# Minibinder variants against a Campylobacterales restriction endonuclease subunit S

Target, restriction endonuclease subunit S: MTNLPQGWEVKTLGSIGFFIRGVSYKKEQLLSIKDEKSVYLLRANNIQNELILDDLQIIPKELAVDKIIQNNDILFAMSSGSKHIVGKNILLNDLNDFTFGAFCGLFRINNLNISYKFLAFYLKSSFYKNYILNISKGSNINNLRFADLENLQIPLPPLKEQERIVGILDFAFSKIDENIKKAKENLANIDELMQSALQKAFNPLNDNTKKIINSRNLGNGKV

Starting binder: MEEEEEEISEEEFFEEELQEAFDYLLEALFEEDGEPSEDVLEEFIELLIKIFANFFGKIISSSSSSDESDDSFMDTVTMYLIDFVFYFYYEANS

A model of the two together, with the target as the first chain:
């Protein structure tokens, strides 16, 4: 892509928002029970295709002053022992009493002409992934700096066009989710059917069918 | 031919077919006269989704499938779908 379409402009990530540093804490400060004086803590390993909320750490709320996650914040994995995690990101919503650890960075948009979802989709594109790879120059990345992300260039259409693109992508992903759900249900139904057929085949009341029992490979028609 | 070789080549085959479908649909989208409408874009997205659904069903039923493979597959599909829509709007308005 060498020239921008009419009405598009390039902005850096750092020009449309700002990063917030995560909480530094000691292992002894971890709490076992969530109450009104504590907050949940997100770490880099909680960031996958979706947010993983199992086995959350809990810390005292006073450690998270000015570091509470708000709706439409984007959480980035900045440091990890696992190179494939660094640079992963997720748009956050509907989190109450959540903060994040020092190996993450939280991005907050402060520009009214930027759609949160448009940015979130761009950060999942090959354009973002190639940018992260170019910073590493193909080597292992264990650490990103805020400046690295702030320099990301984003081709931005007018807000109305951002919202149209988001609408089309939301529609497409809703259809993918429907197909995934159906595929998982079909697999579960096939497994249940196979278990029932095996029980019927080996039931003592069916002794006359022992010679007729076929060990069918349900996948053999594939080739 | 062994079942292991075919299962491994299915993932490789899927990624190749997805890339070929992406390239074909993107090229075909711009071979039509002028700027294609969003109705045509939606039709191409539906075709991509059908291709994805077909191969996803094969992948999750494979004896070699794992949670790590499923996440990598979903990352790839997510990227291609977003790229397709971004390329459409980038090219259609340039």
């Amino acid at each position: 892509m060498t020239n921008l379409p009419q009405g598009w402009e390039v902005k850096t990530l750092g020009s449309i928002g700002f990063f917030i540093r995560g909480v530094s804490y000691k292992k002894e400060q971890l709490l076992s029970i969530k109450d009104e004086k504590s907050v949940y803590l997100l770490r880099a390993n909680n960031i996958q295709n979706e947010l993983i909320l199992d086995d959350l750490q809990i810390i005292p709320k006073e450690l998270a002053v000015d570091k509470i996650i708000q709706n439409n914040d984007i959480l980035f994995a900045m440091s990890s022992g696992s190179k494939h995690i660094v640079g992963k990101n997720i748009l956050l919503n509907d989190l109450n009493d959540f903060t994040f650890g020092a190996f993450c960075g939280l991005f907050r948009i402060n520009n009214l002409n930027i759609s949160y979802k448009f940015l979130a989709f761009y950060l999942k594109s090959s354009f973002y992934k190639n940018y992260i790879l170019n910073i590493s120059k193909g080597s292992n990345i264990n650490n990103l700096r805020f400046a690295d992300l702030e320099n990301l260039q984003i081709p931005l259409p007018p807000l109305k066009e951002q919202e149209r693109i988001v609408g089309i992508l939301d529609f497409a992903f809703s259809k993918i989710d429907e197909n995934i759900k159906k595929a998982k249900e079909n697999l579960a139904n096939i497994d249940e059917l196979m278990q029932s057929a095996l029980q019927k085949a080996f039931n003592p009341l069916n002794d006359n069918t022992k010679k007729i029992i076929n060990s069918r490979n349900l996948g053999n028609g594939k080739v | 031919m062994e079942e292991e070789e075919e299962e491994i080549s299915e993932e490789e085959f899927f990624e190749e077919e997805l890339q070929e479908a992406f390239d074909y649909l993107l090229e075909a989208l711009f071979e039509e006269d002028g700027e294609p409408s969003e109705d045509v874009l939606e039709e191409f997205i539906e075709l991509l989704i059908k291709i994805f659904a077909n191969f996803f069903g094969k992948i999750i039923s494979s004896s070699s499938s794992s949670d790590e493979s499923d996440d990598s597959f979903m990352d790839t599909v997510t990227m291609y779908l977003i790229d397709f829509v971004f390329y459409f709007y980038y090219e259609a308005n340039s």

Every structure and effect described here is a computed prediction rather than a measurement.

## Glu46Gly/Ile60Glu/Asp75Leu

Relative to the starting binder, the first parent, Glu46Gly/Ile60Glu/Asp75Leu greatly weakens the predicted association, leaving no reliable placement. The parent's Ile60 packs against target Ala183 and Leu187, a nonpolar patch that probably disfavors glutamate. Glycine may also loosen the binder's second helix, but the effects cannot be separated.

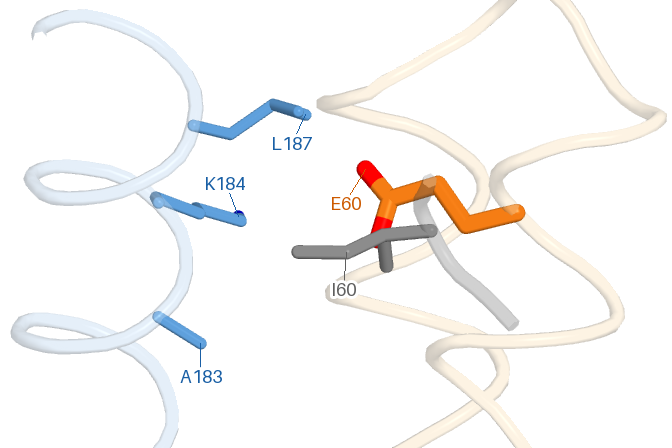
Ile60Glu overlaid on the parent's pose, with the old side chain gray, the new one orange, and target Ala183, Lys184 and Leu187 blue. Here and below, any dashes link polar atoms that lie close in one sampled model; the text follows the consensus of the predictions, so the two can differ.

## Asp71Glu/Tyr89Glu/Tyr90Phe

The binder is changed by Asp71Glu/Tyr89Glu/Tyr90Phe, and predicted binding is impaired. Position 71 loses its hydrogen bond to target Asn49. Glu89 pairs with target Arg164 but approaches the like-charged Glu161, while Phe90 meets target Pro5, Trp8 and Phe127. The lost bond or the repulsion could explain the decline.

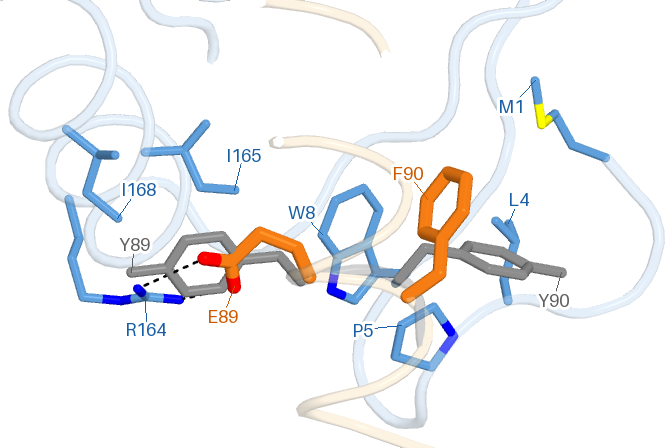
Tyr89Glu and Tyr90Phe near target Pro5, Trp8, Arg164 and Ile165.

## Val77Asp

The modelled interaction between the target and the Val77Asp variant suffers severely, and no dependable complex emerges. Val77, in the binder's third helix, rests on target Ile176. Aspartate would likely have to shed water there without a partner for its charge.

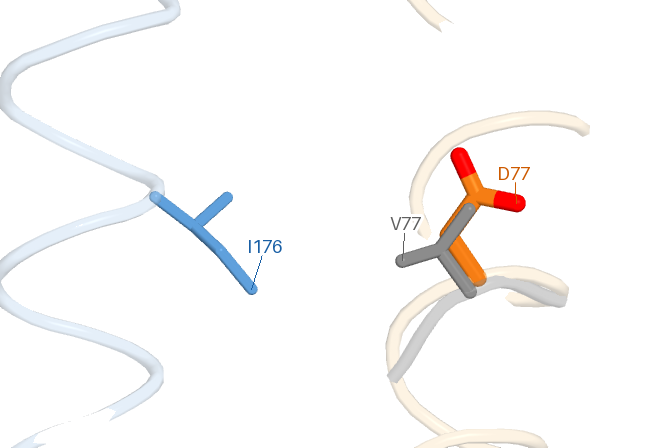
Val77Asp beside target Ile176.

## Glu38Trp/Asp71Thr/Tyr90Gln

The Glu38Trp/Asp71Thr/Tyr90Gln binder is predicted to bind far more weakly than the parent. Position 38 trades a salt bridge with target Arg164 for packing against Ile168, and Thr71 only grazes target Asn49. Gln90 contacts target Trp8 instead of Met1 and Pro5. Losing polar links and an aromatic ring together may account for the drop.

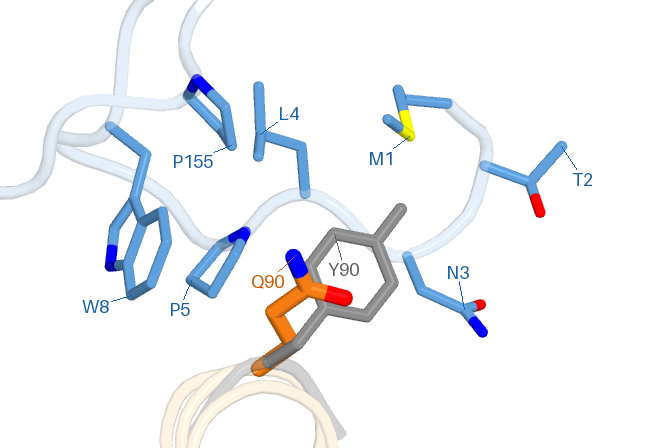
Tyr90Gln near target Met1, Pro5 and Trp8.

## Tyr90Phe

Relative to the parent, Tyr90Phe alone strengthens the computed association, and this variant becomes the parent. Tyrosine lies against target Met1 and Pro5, whereas phenylalanine settles among Trp8, Phe127 and Pro155. Removing the hydroxyl probably lets the ring enter this nonpolar pocket without burying a polar group.

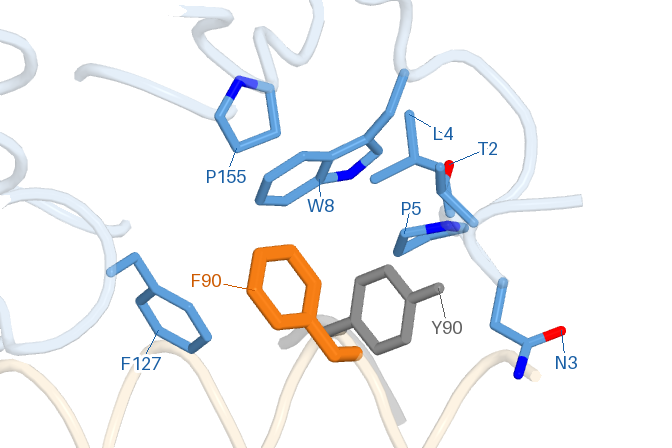
Tyr90Phe with target Pro5, Trp8, Phe127 and Pro155.

## Phe52Met/Leu81Tyr/Phe90Leu

Phe52Met/Leu81Tyr/Phe90Leu brings a large impairment in predicted binding, and the binder's position becomes uncertain. The parent's Leu81 sits against target Phe173 and Ile176, where tyrosine may be too bulky and polar. Leu90 gives up the ring beside target Trp8, while Met52 replaces a residue that only skims target Ile176.

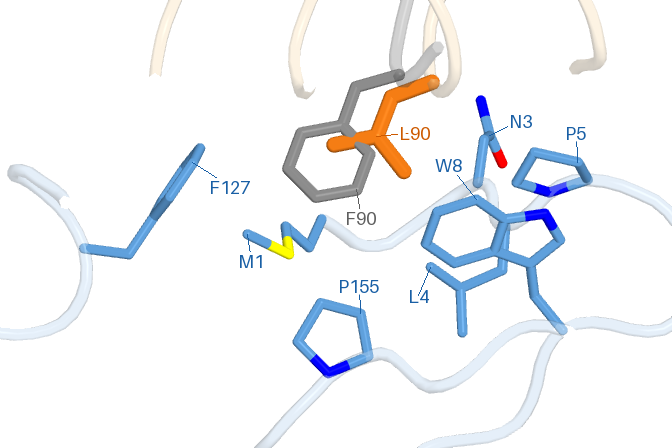
Phe90Leu with target Trp8, Phe127 and Pro155.

## Ile60Leu/Asp70Ser/Phe86Leu

The predicted interaction with the Ile60Leu/Asp70Ser/Phe86Leu variant is essentially unaffected, so the parent stays. Leu86 keeps target Phe127 but loses Trp8, Phe118 and Tyr122, and Ser70 makes no lasting contact. Added packing may compensate, as Leu60 reaches target Lys184 and binder Ile82 reaches target Leu169.

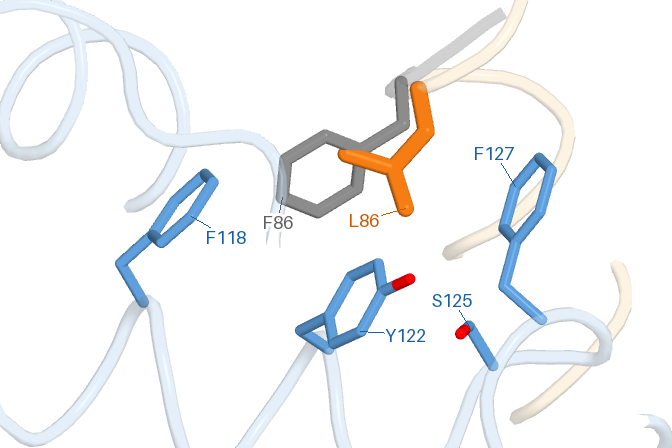
Phe86Leu with target Phe118, Tyr122 and Phe127, the parent overlaid on the variant's pose.

## Tyr89Glu

With Tyr89Glu alone, the binder is expected to bind much more weakly than the parent. Glu89 still touches target Trp8 and Ile165 and gains a salt bridge to Arg164, but it lies close to target Glu161. Repulsion and the missing ring apparently outweigh the new ion pair. Binder Ile49 also loses target Ala172 and Lys175.

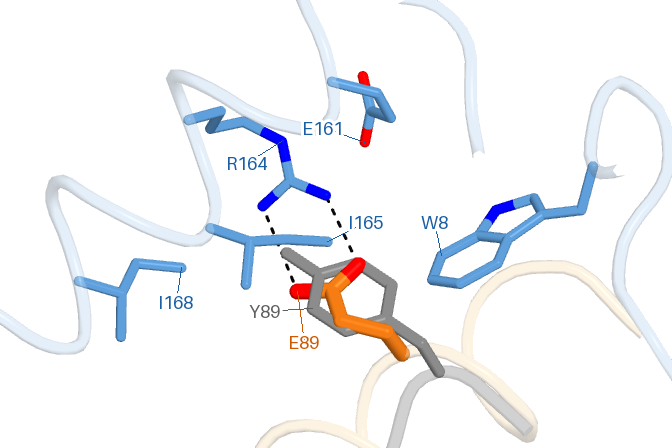
Tyr89Glu among target Trp8, Glu161, Arg164 and Ile165.

## Val85Ala

Compared with the parent, Val85Ala sharply weakens the modelled association, and the binder cannot be placed with confidence. Val85 packs against target Leu169. Alanine favors helices, but is probably too short to fill this hydrophobic space.

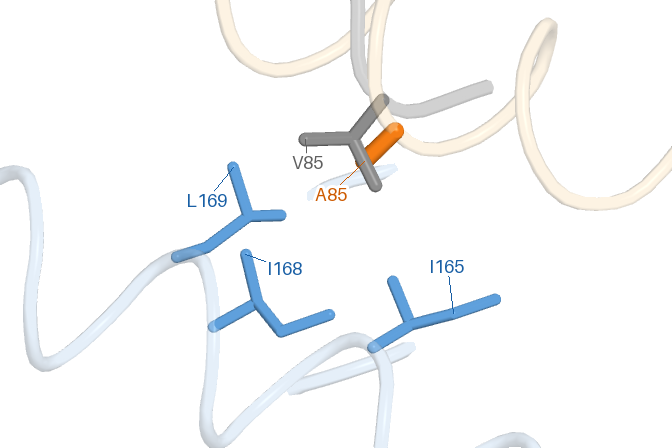
Val85Ala facing target Ile165, Ile168 and Leu169.

## Val85Met/Phe90Trp/Asn93His

The binder takes on Val85Met/Phe90Trp/Asn93His, and a severe predicted impairment follows, with no trustworthy pose. Each mutation enlarges a residue already in contact: Val85 with target Leu169, Phe90 with the target's Trp8 pocket, and Asn93 with target Pro5. Crowding is plausible, though no single mutation can be blamed.

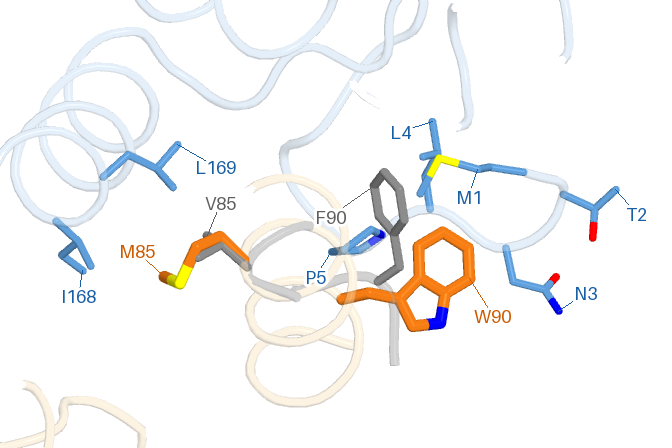
Phe90Trp and Val85Met with target Met1, Pro5, Ile168 and Leu169.

## Phe90Trp

The computed interaction between the target and the Phe90Trp variant suffers greatly. The larger ring keeps target Trp8 but leaves Phe127 and Pro155 for Met1, Asn3, Leu4 and Pro5. The binder shifts, and its Tyr89 loses target Trp8. Despite new contacts elsewhere, this suggests that tryptophan is too big for the pocket.

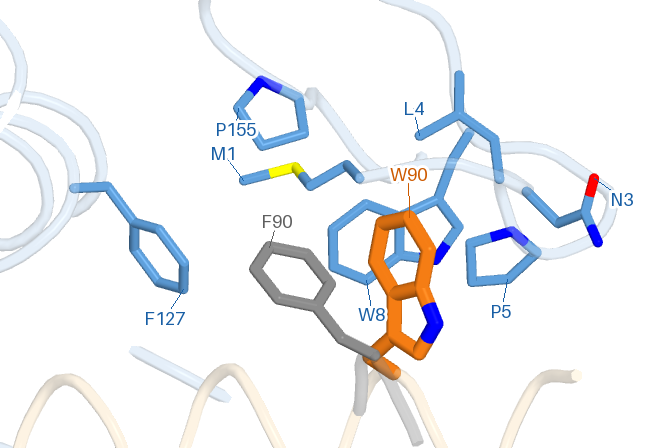
Phe90Trp with target Met1, Pro5, Trp8, Phe127 and Pro155.

## Ile60Arg/Met79Phe/Asn93Met

The Ile60Arg/Met79Phe/Asn93Met binder is predicted to bind far less strongly than the parent and has no settled placement. Arg60 brings charge to the patch at target Ala183 and Leu187. The parent's flexible Met79 lies along target Ser125, Ser126 and Lys129, where a rigid ring may fit poorly. Met93 could also disturb the contact with target Pro5.

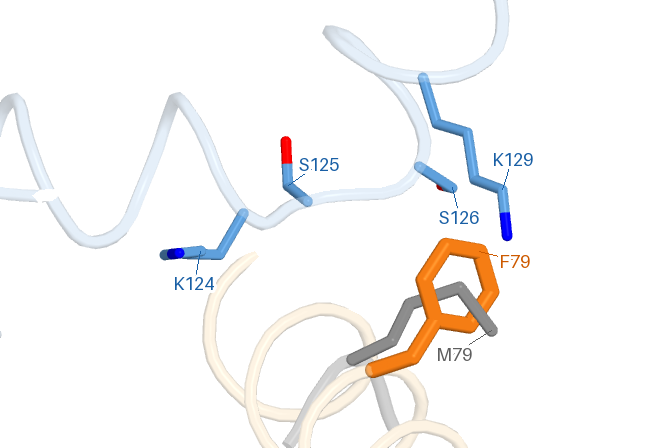
Met79Phe beside target Lys124, Ser125, Ser126 and Lys129.

## Met74Glu/Thr78Ile/Val85Leu

Relative to the parent, Met74Glu/Thr78Ile/Val85Leu greatly weakens the predicted association, leaving the complex unresolved. Glu74 puts a charge where methionine covers target Ile180. Ile78 adds bulk near target Lys124 and Phe173, as does Leu85 near target Leu169. Any of these could disrupt the fit.

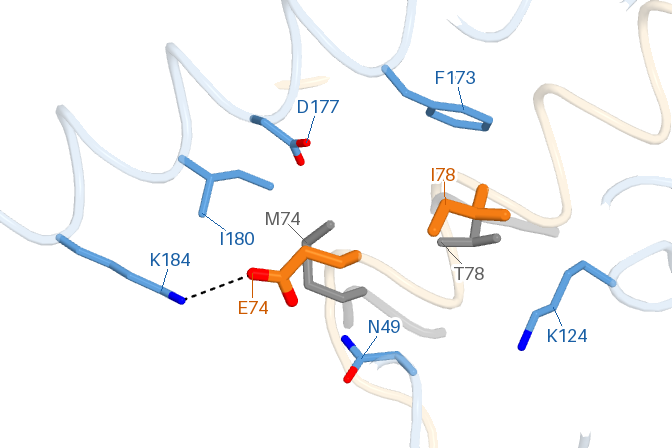
Thr78Ile and Met74Glu with target Asn49, Lys124, Phe173 and Ile180.

## Ile49Leu/Phe73Tyr/Val85Ser

After Ile49Leu/Phe73Tyr/Val85Ser, modelled binding is heavily impaired and no convincing pose remains. The parent's Ile49 contacts target Ala172, Lys175 and Ile176, while its Phe73 only brushes target Ile180. A small, polar Ser85 facing target Leu169 is a likely liability given Val85Ala, although the other mutations may contribute.

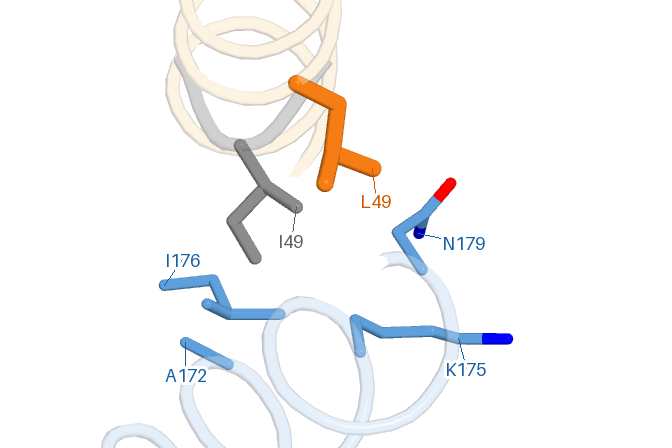
Ile49Leu against target Ala172, Lys175, Ile176 and Asn179.

## Ala53Thr/Asp70Glu/Ile82Val

The predicted interaction with the Ala53Thr/Asp70Glu/Ile82Val variant benefits, making it the new parent. Thr53 keeps its packing against target Asn179 and adds a hydrogen bond. The longer Glu70 forms a salt bridge with target Lys184, which aspartate hardly reaches. Val82 retains target Phe121, Ser125 and Phe173 but releases Lys124, and binder Asp75 gains a salt bridge to target Lys129. The new polar links plausibly help, but none of these mutations is tested alone.

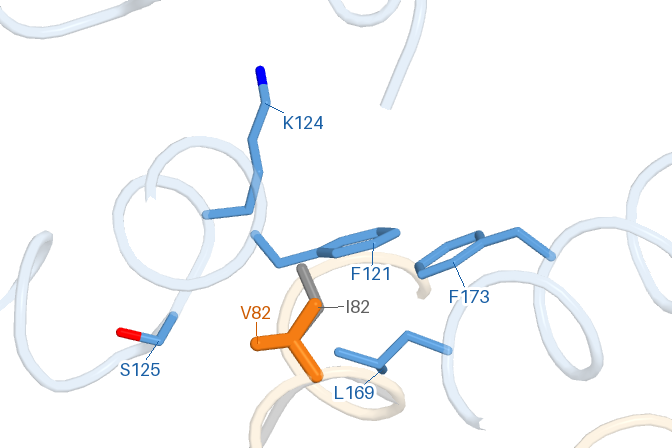
Ile82Val among target Phe121, Lys124, Ser125 and Phe173.

## Asp71Glu/Thr76Tyr/Tyr89Glu

The Asp71Glu/Thr76Tyr/Tyr89Glu binder is expected to bind much more weakly than its parent. Glu89 again pairs with target Arg164 while lying near Glu161, probably repeating the earlier penalty. Salt bridges from binder positions 71 and 75 to target Lys88 and Lys129 disappear, and Tyr76 offers no stable contact in return.

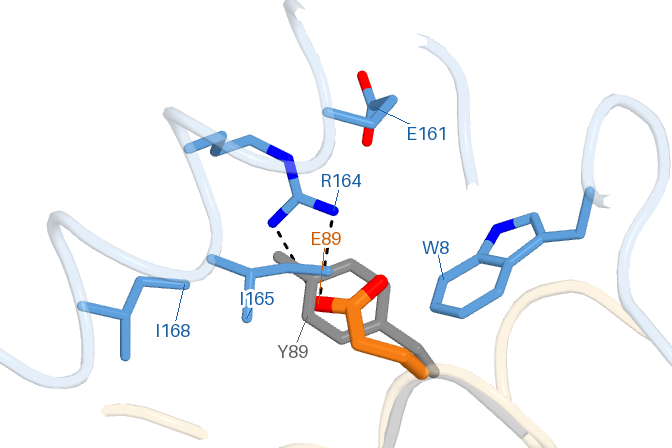
Tyr89Glu beside target Trp8, Glu161, Arg164 and Ile165.

## Ala53Thr/Asp70Glu/Ile82Val/Tyr90Phe and the target's preferences

The best design carries Ala53Thr/Asp70Glu/Ile82Val/Tyr90Phe. It has a confidently modelled interface and is predicted to bind far better than the starting binder.

Final binder: MEEEEEEISEEEFFEEELQEAFDYLLEALFEEDGEPSEDVLEEFIELLIKIFTNFFGKIISSSSSSDESEDSFMDTVTMYLVDFVFYFYFEANS

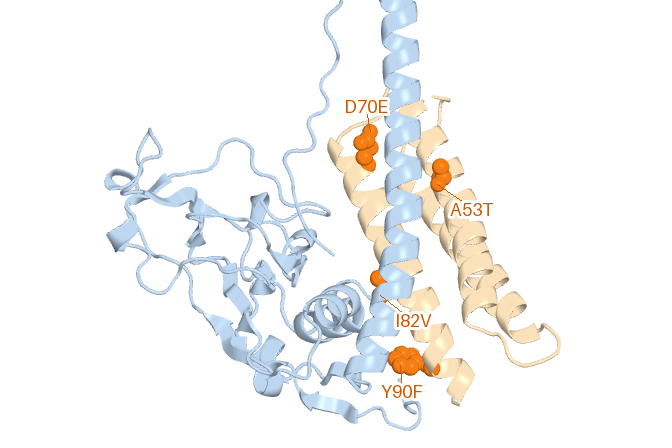
The final complex, with the target pale blue, the binder pale orange and the mutated side chains as orange spheres.

The predictions favor a closely fitted hydrophobic face on the binder's second and third helices. Binder Ile49, Phe56, Ile60, Met74, Leu81, Val82 and Val85 cover the target helix from Ile168 to Leu187. Near target Trp8, the binder does best with tyrosine at 89 and phenylalanine at 90. Leucines at 60 and 86 are tolerated in the combination tested.

Around this core, the favored design has polar side chains that reach a partner. Binder Thr53 and Asp83 hydrogen-bond to target Asn179 and Ser126, and acids at 38, 70, 71 and 75 pair with target Arg164, Lys184, Lys88 and Lys129, respectively.

The predictions argue most directly against an acid at binder position 77 or 89, alanine at 85 and tryptophan at 90. Charges at 60 or 74 and larger residues at 85 also look unfavorable, though that evidence comes only from combined mutations.